# Side-chain replacements in a nanobody directed at a RelE/ParE family toxin

The target was a type II toxin-antitoxin system RelE/ParE family toxin from Sphaerotilaceae: MRARWTREARAQLKHQVHYLAERNRQAADRLYLDAHAAADLIARHPEFGRPIDPRVREWGIGREKRYLLRYVPKALVVDIVEFWHTAQERSLPA

The starting binder was a 122-residue nanobody: QVQLQESGGGLVQAGGSLRLSCAVSGSSLLFISMDWYRQAPGKQRELVASLAVVFSPIYADSVKGRFTITRDNAKNTVYLQMNSLKPEDTAVYYCHASAIPSFGSEEKYRYWGQGTQVTVSS

The predicted pose of the binder on its target:
Amino acid sequence: MRARWTREARAQLKHQVHYLAERNRQAADRLYLDAHAAADLIARHPEFGRPIDPRVREWGIGREKRYLLRYVPKALVVDIVEFWHTAQERSLPA
Amino acid sequence: QVQLQESGGGLVQAGGSLRLSCAVSGSSLLFISMDWYRQAPGKQRELVASLAVVFSPIYADSVKGRFTITRDNAKNTVYLQMNSLKPEDTAVYYCHASAIPSFGSEEKYRYWGQGTQVTVSS
């Protein structure tokens, strides 16, 4: 399979990379590379992420898993649907 | 062209150790991960260890605490240190690399080595 980033997930990654780059460009570059490495790994092994509902799985990125990727495995691709920092915001299930 | 060459396989007694090496040559790409896979006869190829740019290795549960993946950027080489080897570790071990052409690229390239045999006798 290959990874396909939705428009929203790309914007979320871009936001986090730019936010970090204002403080530490080297760390921002590493986050960019790690996010793409994680997406590629998940495309090769979509079963590795934790299931959060019947369609959506979640995978932690980077040292101490400070960033999360949510994705949906499909027939030929894995859709990366969300990307966020664990300390900033997470909605509780309804 | 990108080439991956594994070495360091062989026959070893259970409880022993081996160190695999994978040399990467012929590339101007950004390597985002370097990994080890293995395949035993009649089984599917499985991930053993994965090492991304920021050294946060991922290991299969079956090898955690026994295997260590490391990278030497000066030699453009990735290593797999395998300790406390068991007969079930017997397999052909493959080096794998994922790369992108540059920052911002959506294209990904994946490369495989030819494999090195590891045989663990009881």

The site centred on the target's helical stretch from Asp29 to Arg44, flanked by His45, Phe48, Trp59 and the N-terminus. All three binder loops, CDR1 to CDR3, touched it, as did framework residues Tyr37 and Leu47. The target's Arg44 formed a salt bridge with the binder's Asp35, and its Asp40 formed another with the binder's Arg110.

All structures, and all verdicts on whether binding rose, fell or held, were computed rather than measured. Numbering is sequential along each chain and follows no antibody scheme. Replaced residues always belong to the binder, and the partners they touch to the target.

## Round 1. Positions 53, 55 and 106

Val53, which lay against target Leu33, was changed to Tyr, Phe55 to Thr, and Glu106 to Tyr. Phe55 had no stable partner, and Glu106 only grazed Arg10. The predicted consequence was stronger binding, and all three replacements were carried forward.

Tyr53 added a backbone hydrogen bond to Asp34, while Thr55 bonded to Asp34 and the Gly62 backbone. Tyr106 lay across Ala3, His36, Ala39 and Asp40 and hydrogen-bonded to Trp5 and His36. These polar contacts probably helped, though no replacement could be credited individually.

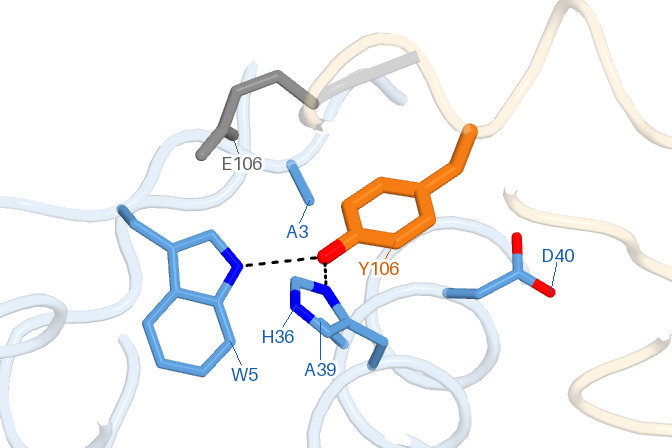
Glu106 to Tyr near target Trp5, His36 and Asp40, with the old binder laid onto the new pose, the old side chain gray, the new one orange and target residues blue. Dashes in these pictures mark polar contacts in a single prediction; a bond that most other predictions lack is treated as absent in the text.

## Round 2. Positions 32, 35 and 98

Ile32 was changed to Pro, Asp35 to Arg, and Ser98 to Gly. They had, respectively, covered target His36 and Ala37, paired with Arg44, and hydrogen-bonded to Asp40. The predicted affinity trailed far behind that of the best design so far.

No reliable complex emerged. Arginine facing Arg44 would turn attraction into repulsion, although proline and glycine might also have disturbed the loops.

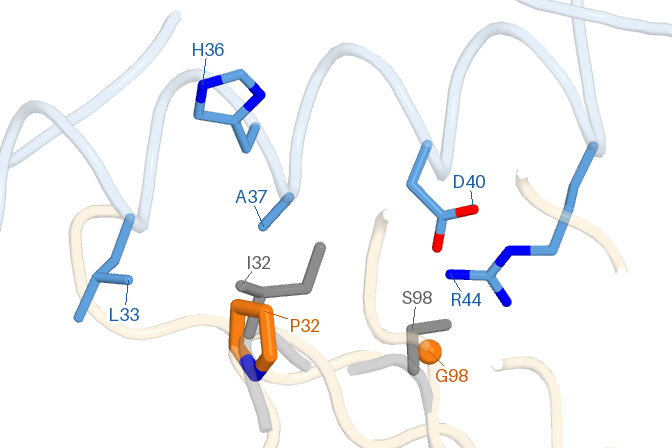
Ile32 to Pro and Ser98 to Gly, laid onto the earlier pose near target His36, Ala37 and Asp40.

## Round 3. Positions 50 and 106

Ser50, which scarcely reached target Leu41, was changed to Phe, and Tyr106 to Glu, withdrawing the ring from around His36. This presumably made the binder superior to the best design so far, and both replacements were kept.

Phe50 covered Ala37 and Leu41, and Glu106 now formed a salt bridge with Arg10. Since position 106 had merely reverted, burial of that hydrophobic patch was a plausible source of the gain.

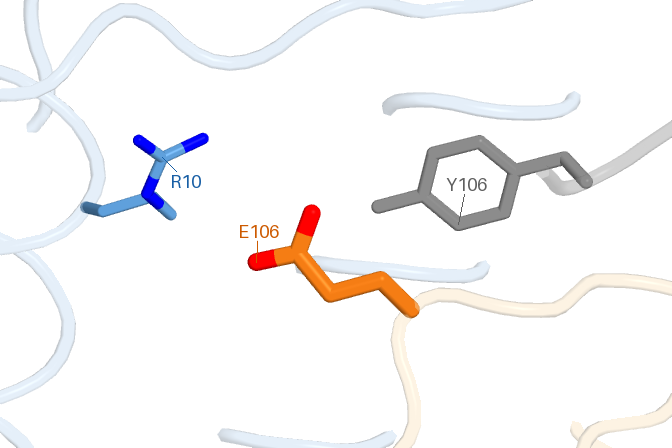
Tyr106 to Glu beside target Arg10, with the old binder laid onto the new pose.

## Round 4. Positions 103 and 110

Phe103, resting on target Asp29, Tyr32 and Leu33, was changed to Arg, and Arg110 to Val. Arg110 had engaged Asp40, Arg44 and the Met1 backbone. Binding was predicted to go down sharply, and the variant was discarded.

Arg103 paired with Asp29 but left Leu33, while Val110 had no lasting partner. The binder's His96 and Ser98 also lost hydrogen bonds, suggesting disruption that new salt bridges could not offset.

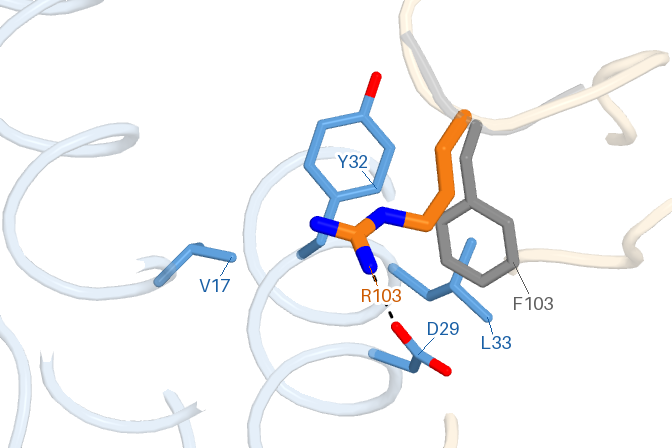
Phe103 to Arg beside target Asp29, Tyr32 and Leu33.

## Round 5. Positions 105 and 110

Ser105, at the fringe of target Tyr32, was changed to Tyr, and Arg110, the partner of Asp40, to Leu. When these were introduced into the best design so far, modelled binding weakened.

Tyr105 made a backbone hydrogen bond to Tyr32, but Leu110 held no contact, and the binder's His96 again lost its bond to Arg44. An aliphatic group seemed ill suited to this charged patch.

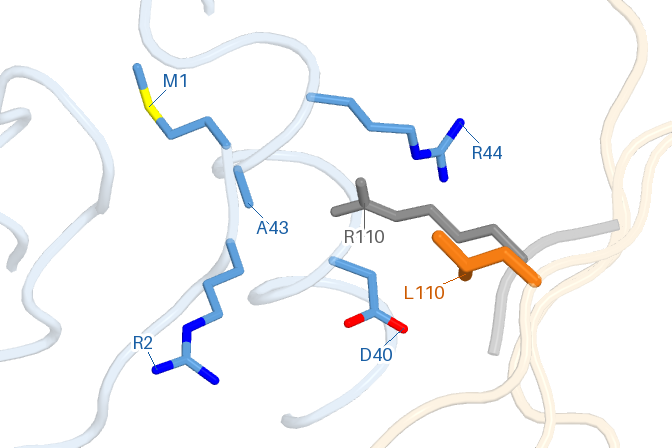
Arg110 to Leu near target Met1, Asp40 and Arg44.

## Round 6. Positions 30, 98 and 110

Leu30 was changed to Ala, Ser98 to Thr, and Arg110 to Gly. Leu30 had brushed target Leu33, and the other two had bonded to Asp40. When these were modelled, the complex was destabilized, and none was retained.

Thr98 preserved the hydrogen bond and added packing against Asp40, whereas Ala30 and Gly110 made no steady contact. Removing the arginine was the likeliest cost.

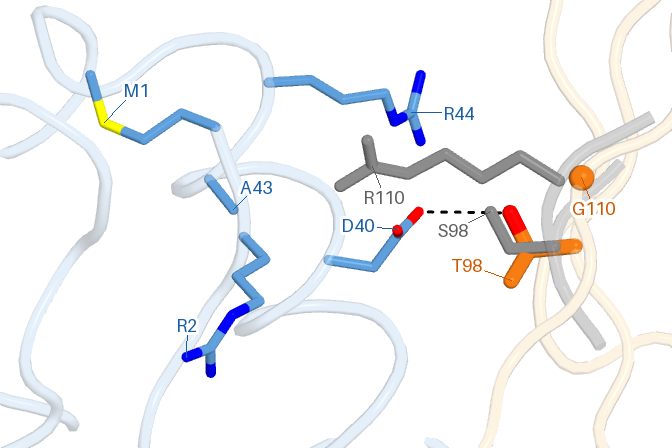
Arg110 to Gly and Ser98 to Thr around target Asp40 and Arg44.

## Round 7. Positions 98 and 108

Ser98, hydrogen-bonded to target Asp40, was changed to Thr, and Lys108, by then only skirting His36 and Asp40, to Thr. Strengthened binding was the predicted consequence, and the pair was carried forward.

Thr98 again bonded to and pressed against Asp40, while Thr108 bonded to Arg2 through both backbone and side chain. Threonine probably suited both sites by combining a hydroxyl with modest bulk, and losing lysine may have eased repulsion near Arg2.

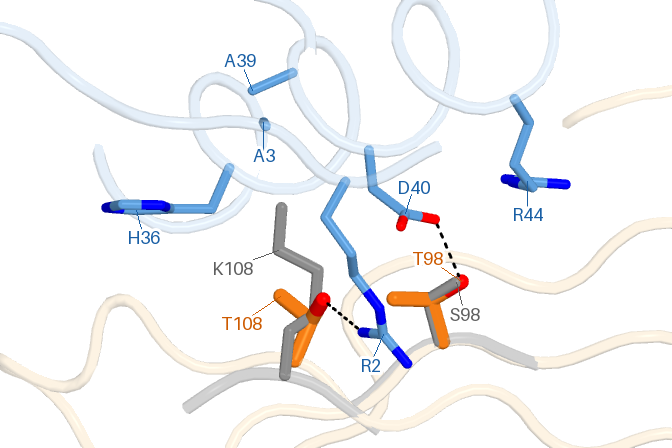
Lys108 to Thr and Ser98 to Thr near target Arg2, His36 and Asp40.

## Round 8. Positions 55 and 110

Thr55, bonded to target Asp34 and Gly62, was changed to Trp, and Arg110, spanning Met1, Arg2, Asp40 and Arg44, to Lys. The computed affinity fell far short of that of the best design so far.

Trp55 packed broadly, reaching Ala38, Ile61 and Tyr67, but forfeited the hydroxyl's bonds. Lys110 kept only the Asp40 salt bridge, and the binder's Thr108 lost its bonds to Arg2. Bulk and charge apparently could not replace specific hydrogen bonds.

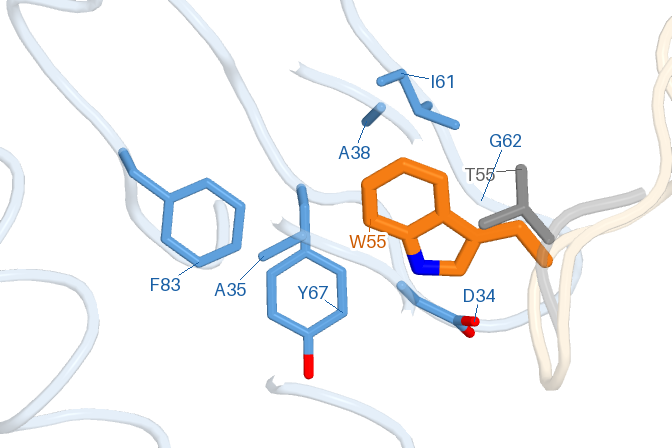
Thr55 to Trp among target Asp34, Ala38, Ile61, Gly62 and Tyr67.

## Round 9. Positions 52, 98 and 109

Ala52 was changed to Tyr, Thr98 to Tyr, and Tyr109 to Glu. Thr98 had bonded to target Asp40, while Ala52 lightly touched Asp34 and Ala37, and Tyr109 grazed Arg2. The resulting binder was presumably inferior to the best design so far.

Tyr52 gained packing and a hydrogen bond to Trp59, but Tyr98 lost the Asp40 bond and Glu109 found no partner. Binder residues Thr55, His96 and Gly104 also lost bonds, perhaps because the rings crowded the interface.

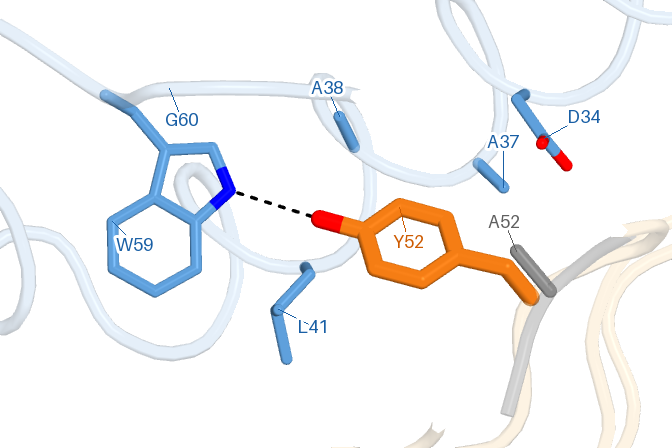
Ala52 to Tyr near target Asp34, Ala37, Ala38 and Trp59.

## Round 10. Positions 100 and 106

Ile100, marginally touching target Tyr32 and Leu33, was changed to Met, and Glu106, which met Arg10 and His36, to Thr. Binding was predicted to stay about flat, and neither replacement was adopted.

Met100 settled against Tyr32, Leu33 and His36, while Thr106 kept only His36. Either the Arg10 salt bridge mattered little or the added packing compensated for it.

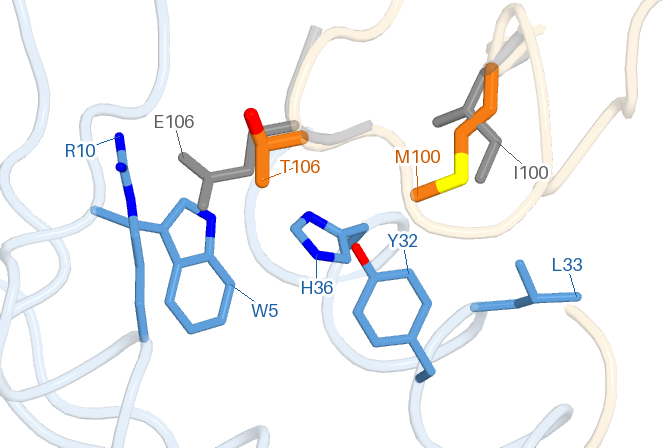
Glu106 to Thr and Ile100 to Met near target Arg10, Tyr32, Leu33 and His36.

## Round 11. Positions 54 and 110

Val54, touching target Arg30, Asp34 and Gly62, was changed to Ala, and Arg110, salt-bridged to Asp40, to Glu. Their introduction into the best design so far greatly weakened predicted binding.

Ala54 lost Gly62, and Glu110 hardly reached Arg44. Despite the target arginines nearby, an acid here was probably repelled by Asp40.

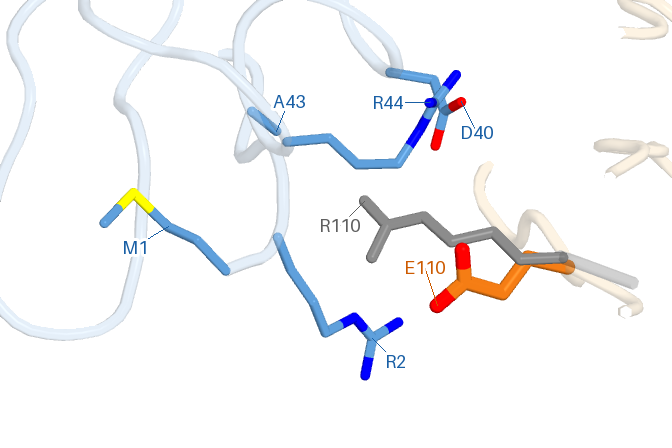
Arg110 to Glu near target Arg2, Asp40 and Arg44.

## Round 12. Positions 103 and 110

Phe103 was changed to Thr and Arg110 to His, the former having covered target Asp29, Tyr32 and Leu33 and the latter having reached from Met1 to Asp40. In the model the complex was destabilized, and the variant was set aside.

Thr103 made no stable contact, and His110 offered just a hydrogen bond to Asp40. Both seemed too short to span the original partners.

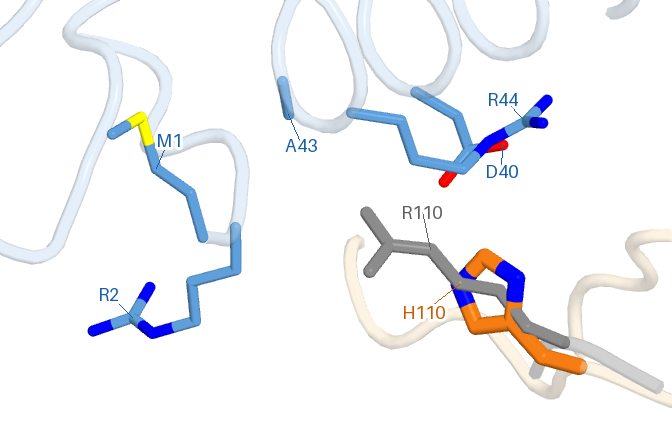
Arg110 to His near target Met1, Asp40 and Arg44.

## Round 13. Positions 50 and 55

Phe50, over target Ala37 and Leu41, was changed to Leu, and Thr55, bonded to Asp34 and Gly62, to Ile. The predicted consequence was much weaker binding, so neither was kept.

Leu50 reached only Leu41, and Ile55 lay against Asp34 without hydrogen bonding. Isoleucine branches like threonine but lacks its hydroxyl, which probably compounded the lost hydrophobic cover.

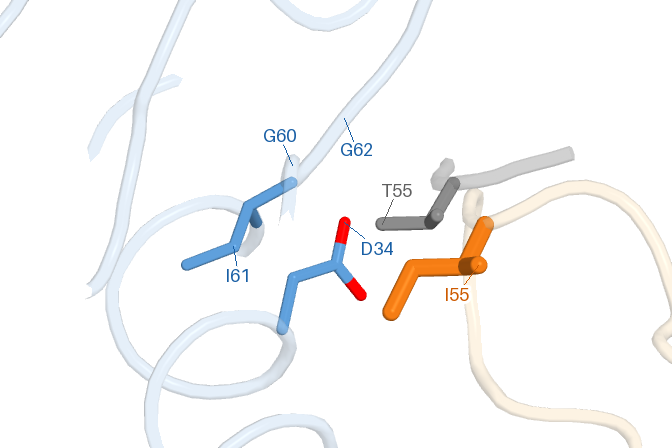
Thr55 to Ile beside target Asp34 and Gly62.

## Round 14. Positions 50, 53 and 110

Phe50 was changed to Leu, Tyr53 to His, and Arg110 to Gly. Their respective partners had included target Ala37 and Leu41; Arg30, Leu33 and Asp34; and Asp40. The expected affinity lay far below that of the best design so far.

Leu50 again missed Ala37, His53 merely brushed Asp34, and Gly110 lost its contacts. The binder's Val54 and Thr55 also released Asp34, suggesting that the aromatic rings had helped seat CDR2.

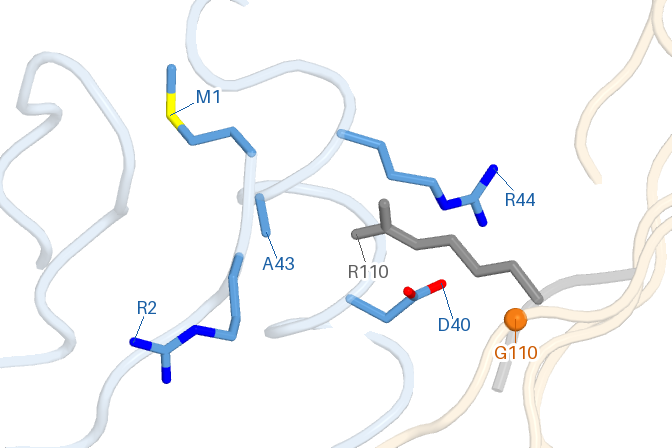
Arg110 to Gly near target Met1, Arg2, Asp40 and Arg44.

## Round 15. Positions 32, 54 and 108

Ile32 was changed to Leu, Val54 to Gln, and Thr108 to Asp. Ile32 had covered target Leu33, His36 and Ala37, Val54 had met Arg30, Asp34 and Gly62, and Thr108 had bonded to Arg2. The binder presumably became inferior to the best design so far.

Leu32 lost its packing, Gln54 lost Gly62, and Asp108 sat near Asp40 without bonding to Arg2. Altered branching and charge repulsion were both plausible causes.

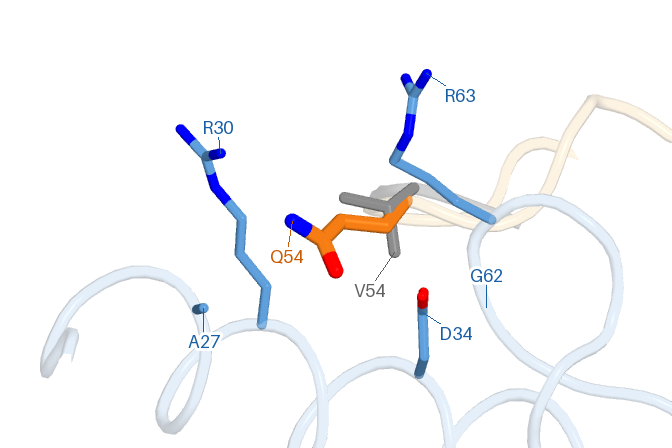
Val54 to Gln near target Arg30, Asp34 and Gly62.

## Round 16. Positions 55 and 106

Thr55, bonded to target Asp34 and Gly62, was changed to Tyr, and Glu106, paired with Arg10, to Tyr. Binding was expected to go down, and both replacements were dropped.

Tyr55 touched only Arg63, while Tyr106 packed against Trp5, Arg10, Leu13 and His36. Because Tyr106 had accompanied a predicted gain in round 1, the missing threonine bonds were the likelier explanation.

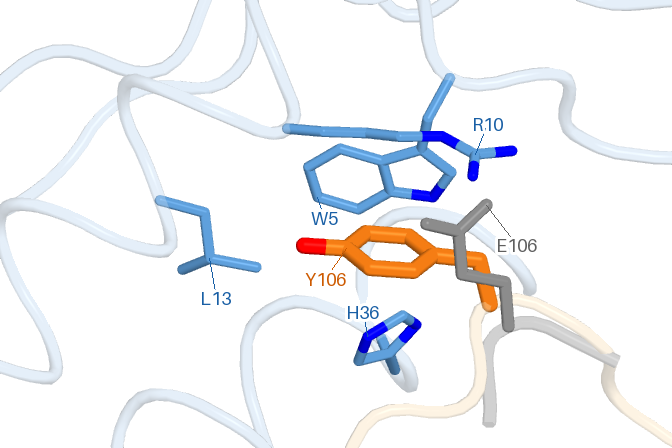
Glu106 to Tyr among target Trp5, Arg10, Leu13 and His36.

## Round 17. Positions 35, 50 and 105

Asp35 was changed to Ser, Phe50 to Arg, and Ser105 to Leu. They had, respectively, paired with target Arg44, covered Ala37 and Leu41, and made a backbone bond to Tyr32. Introduced into the best design so far, they severely weakened modelled binding.

No dependable pose was obtained. Removing a salt bridge while placing charge on a hydrophobic patch could account for this.

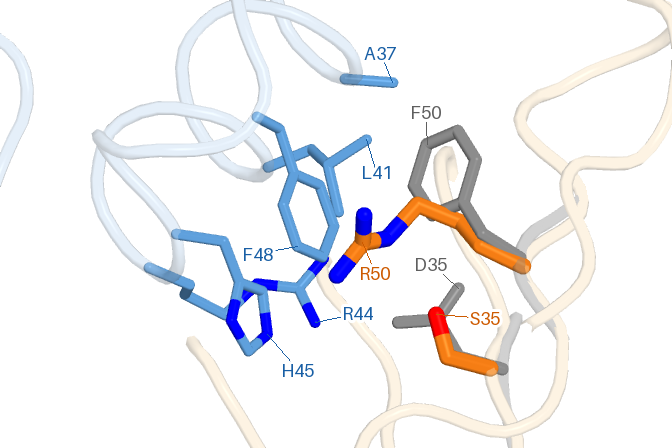
Phe50 to Arg and Asp35 to Ser, laid onto the earlier pose near target Ala37, Leu41 and Arg44.

## Round 18. Positions 33, 35 and 106

Ser33, which grazed target Ala37 and Arg44, was changed to Thr, Asp35 to Val, and Glu106 to Ile. The two acids had paired with Arg44 and Arg10, respectively. The modelled complex was strongly destabilized, and the variant was rejected.

Thr33 gained Ala37 packing and an Asp40 hydrogen bond, but both salt bridges vanished. Given round 10, the one to Arg44 was probably the greater loss.

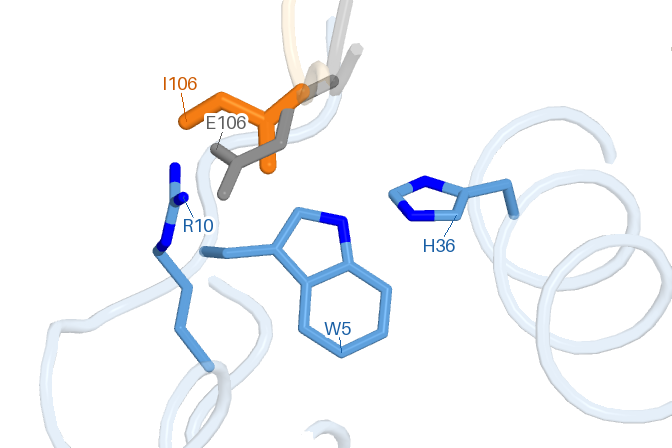
Glu106 to Ile near target Trp5, Arg10 and His36.

## The resulting design and the target's preferences

The best design overall came from round 7 and was predicted to bind far better than the start, with a confidently modelled interface. It carried Ser50 to Phe, Val53 to Tyr, Phe55 to Thr, Ser98 to Thr and Lys108 to Thr.

Its sequence was: QVQLQESGGGLVQAGGSLRLSCAVSGSSLLFISMDWYRQAPGKQRELVAFLAYVTSPIYADSVKGRFTITRDNAKNTVYLQMNSLKPEDTAVYYCHATAIPSFGSEETYRYWGQGTQVTVSS

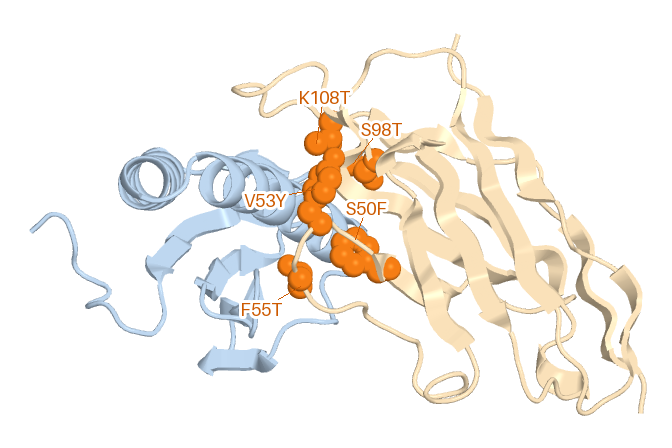
The final complex, with the target pale blue, the binder pale orange and side chains differing from the start as orange spheres.

Because replacements always came in groups, preferences at single positions remained inferences. The predictions favored complementary charges in the binder: Asp35 against target Arg44, and Arg110 against target Asp40 and the Met1 backbone. Every variant altering either fared worse, even one with lysine at 110.

They also favored hydrophobic cover of the target helix, by Phe50 over Ala37 and Leu41, and by Ile32, Tyr53 and Phe103 around Leu33. Small hydroxyl-bearing residues suited the polar sites, with binder threonines at 55, 98 and 108 facing target Asp34, Asp40 and Arg2. Binder positions 100 and 106 appeared more tolerant.

The predictions argued against acids at binder positions 108 and 110, arginine at 35 or 50, shrinking the aromatic residues, and exchanging the hydrogen bonds of Thr55 or Thr98 for bulk.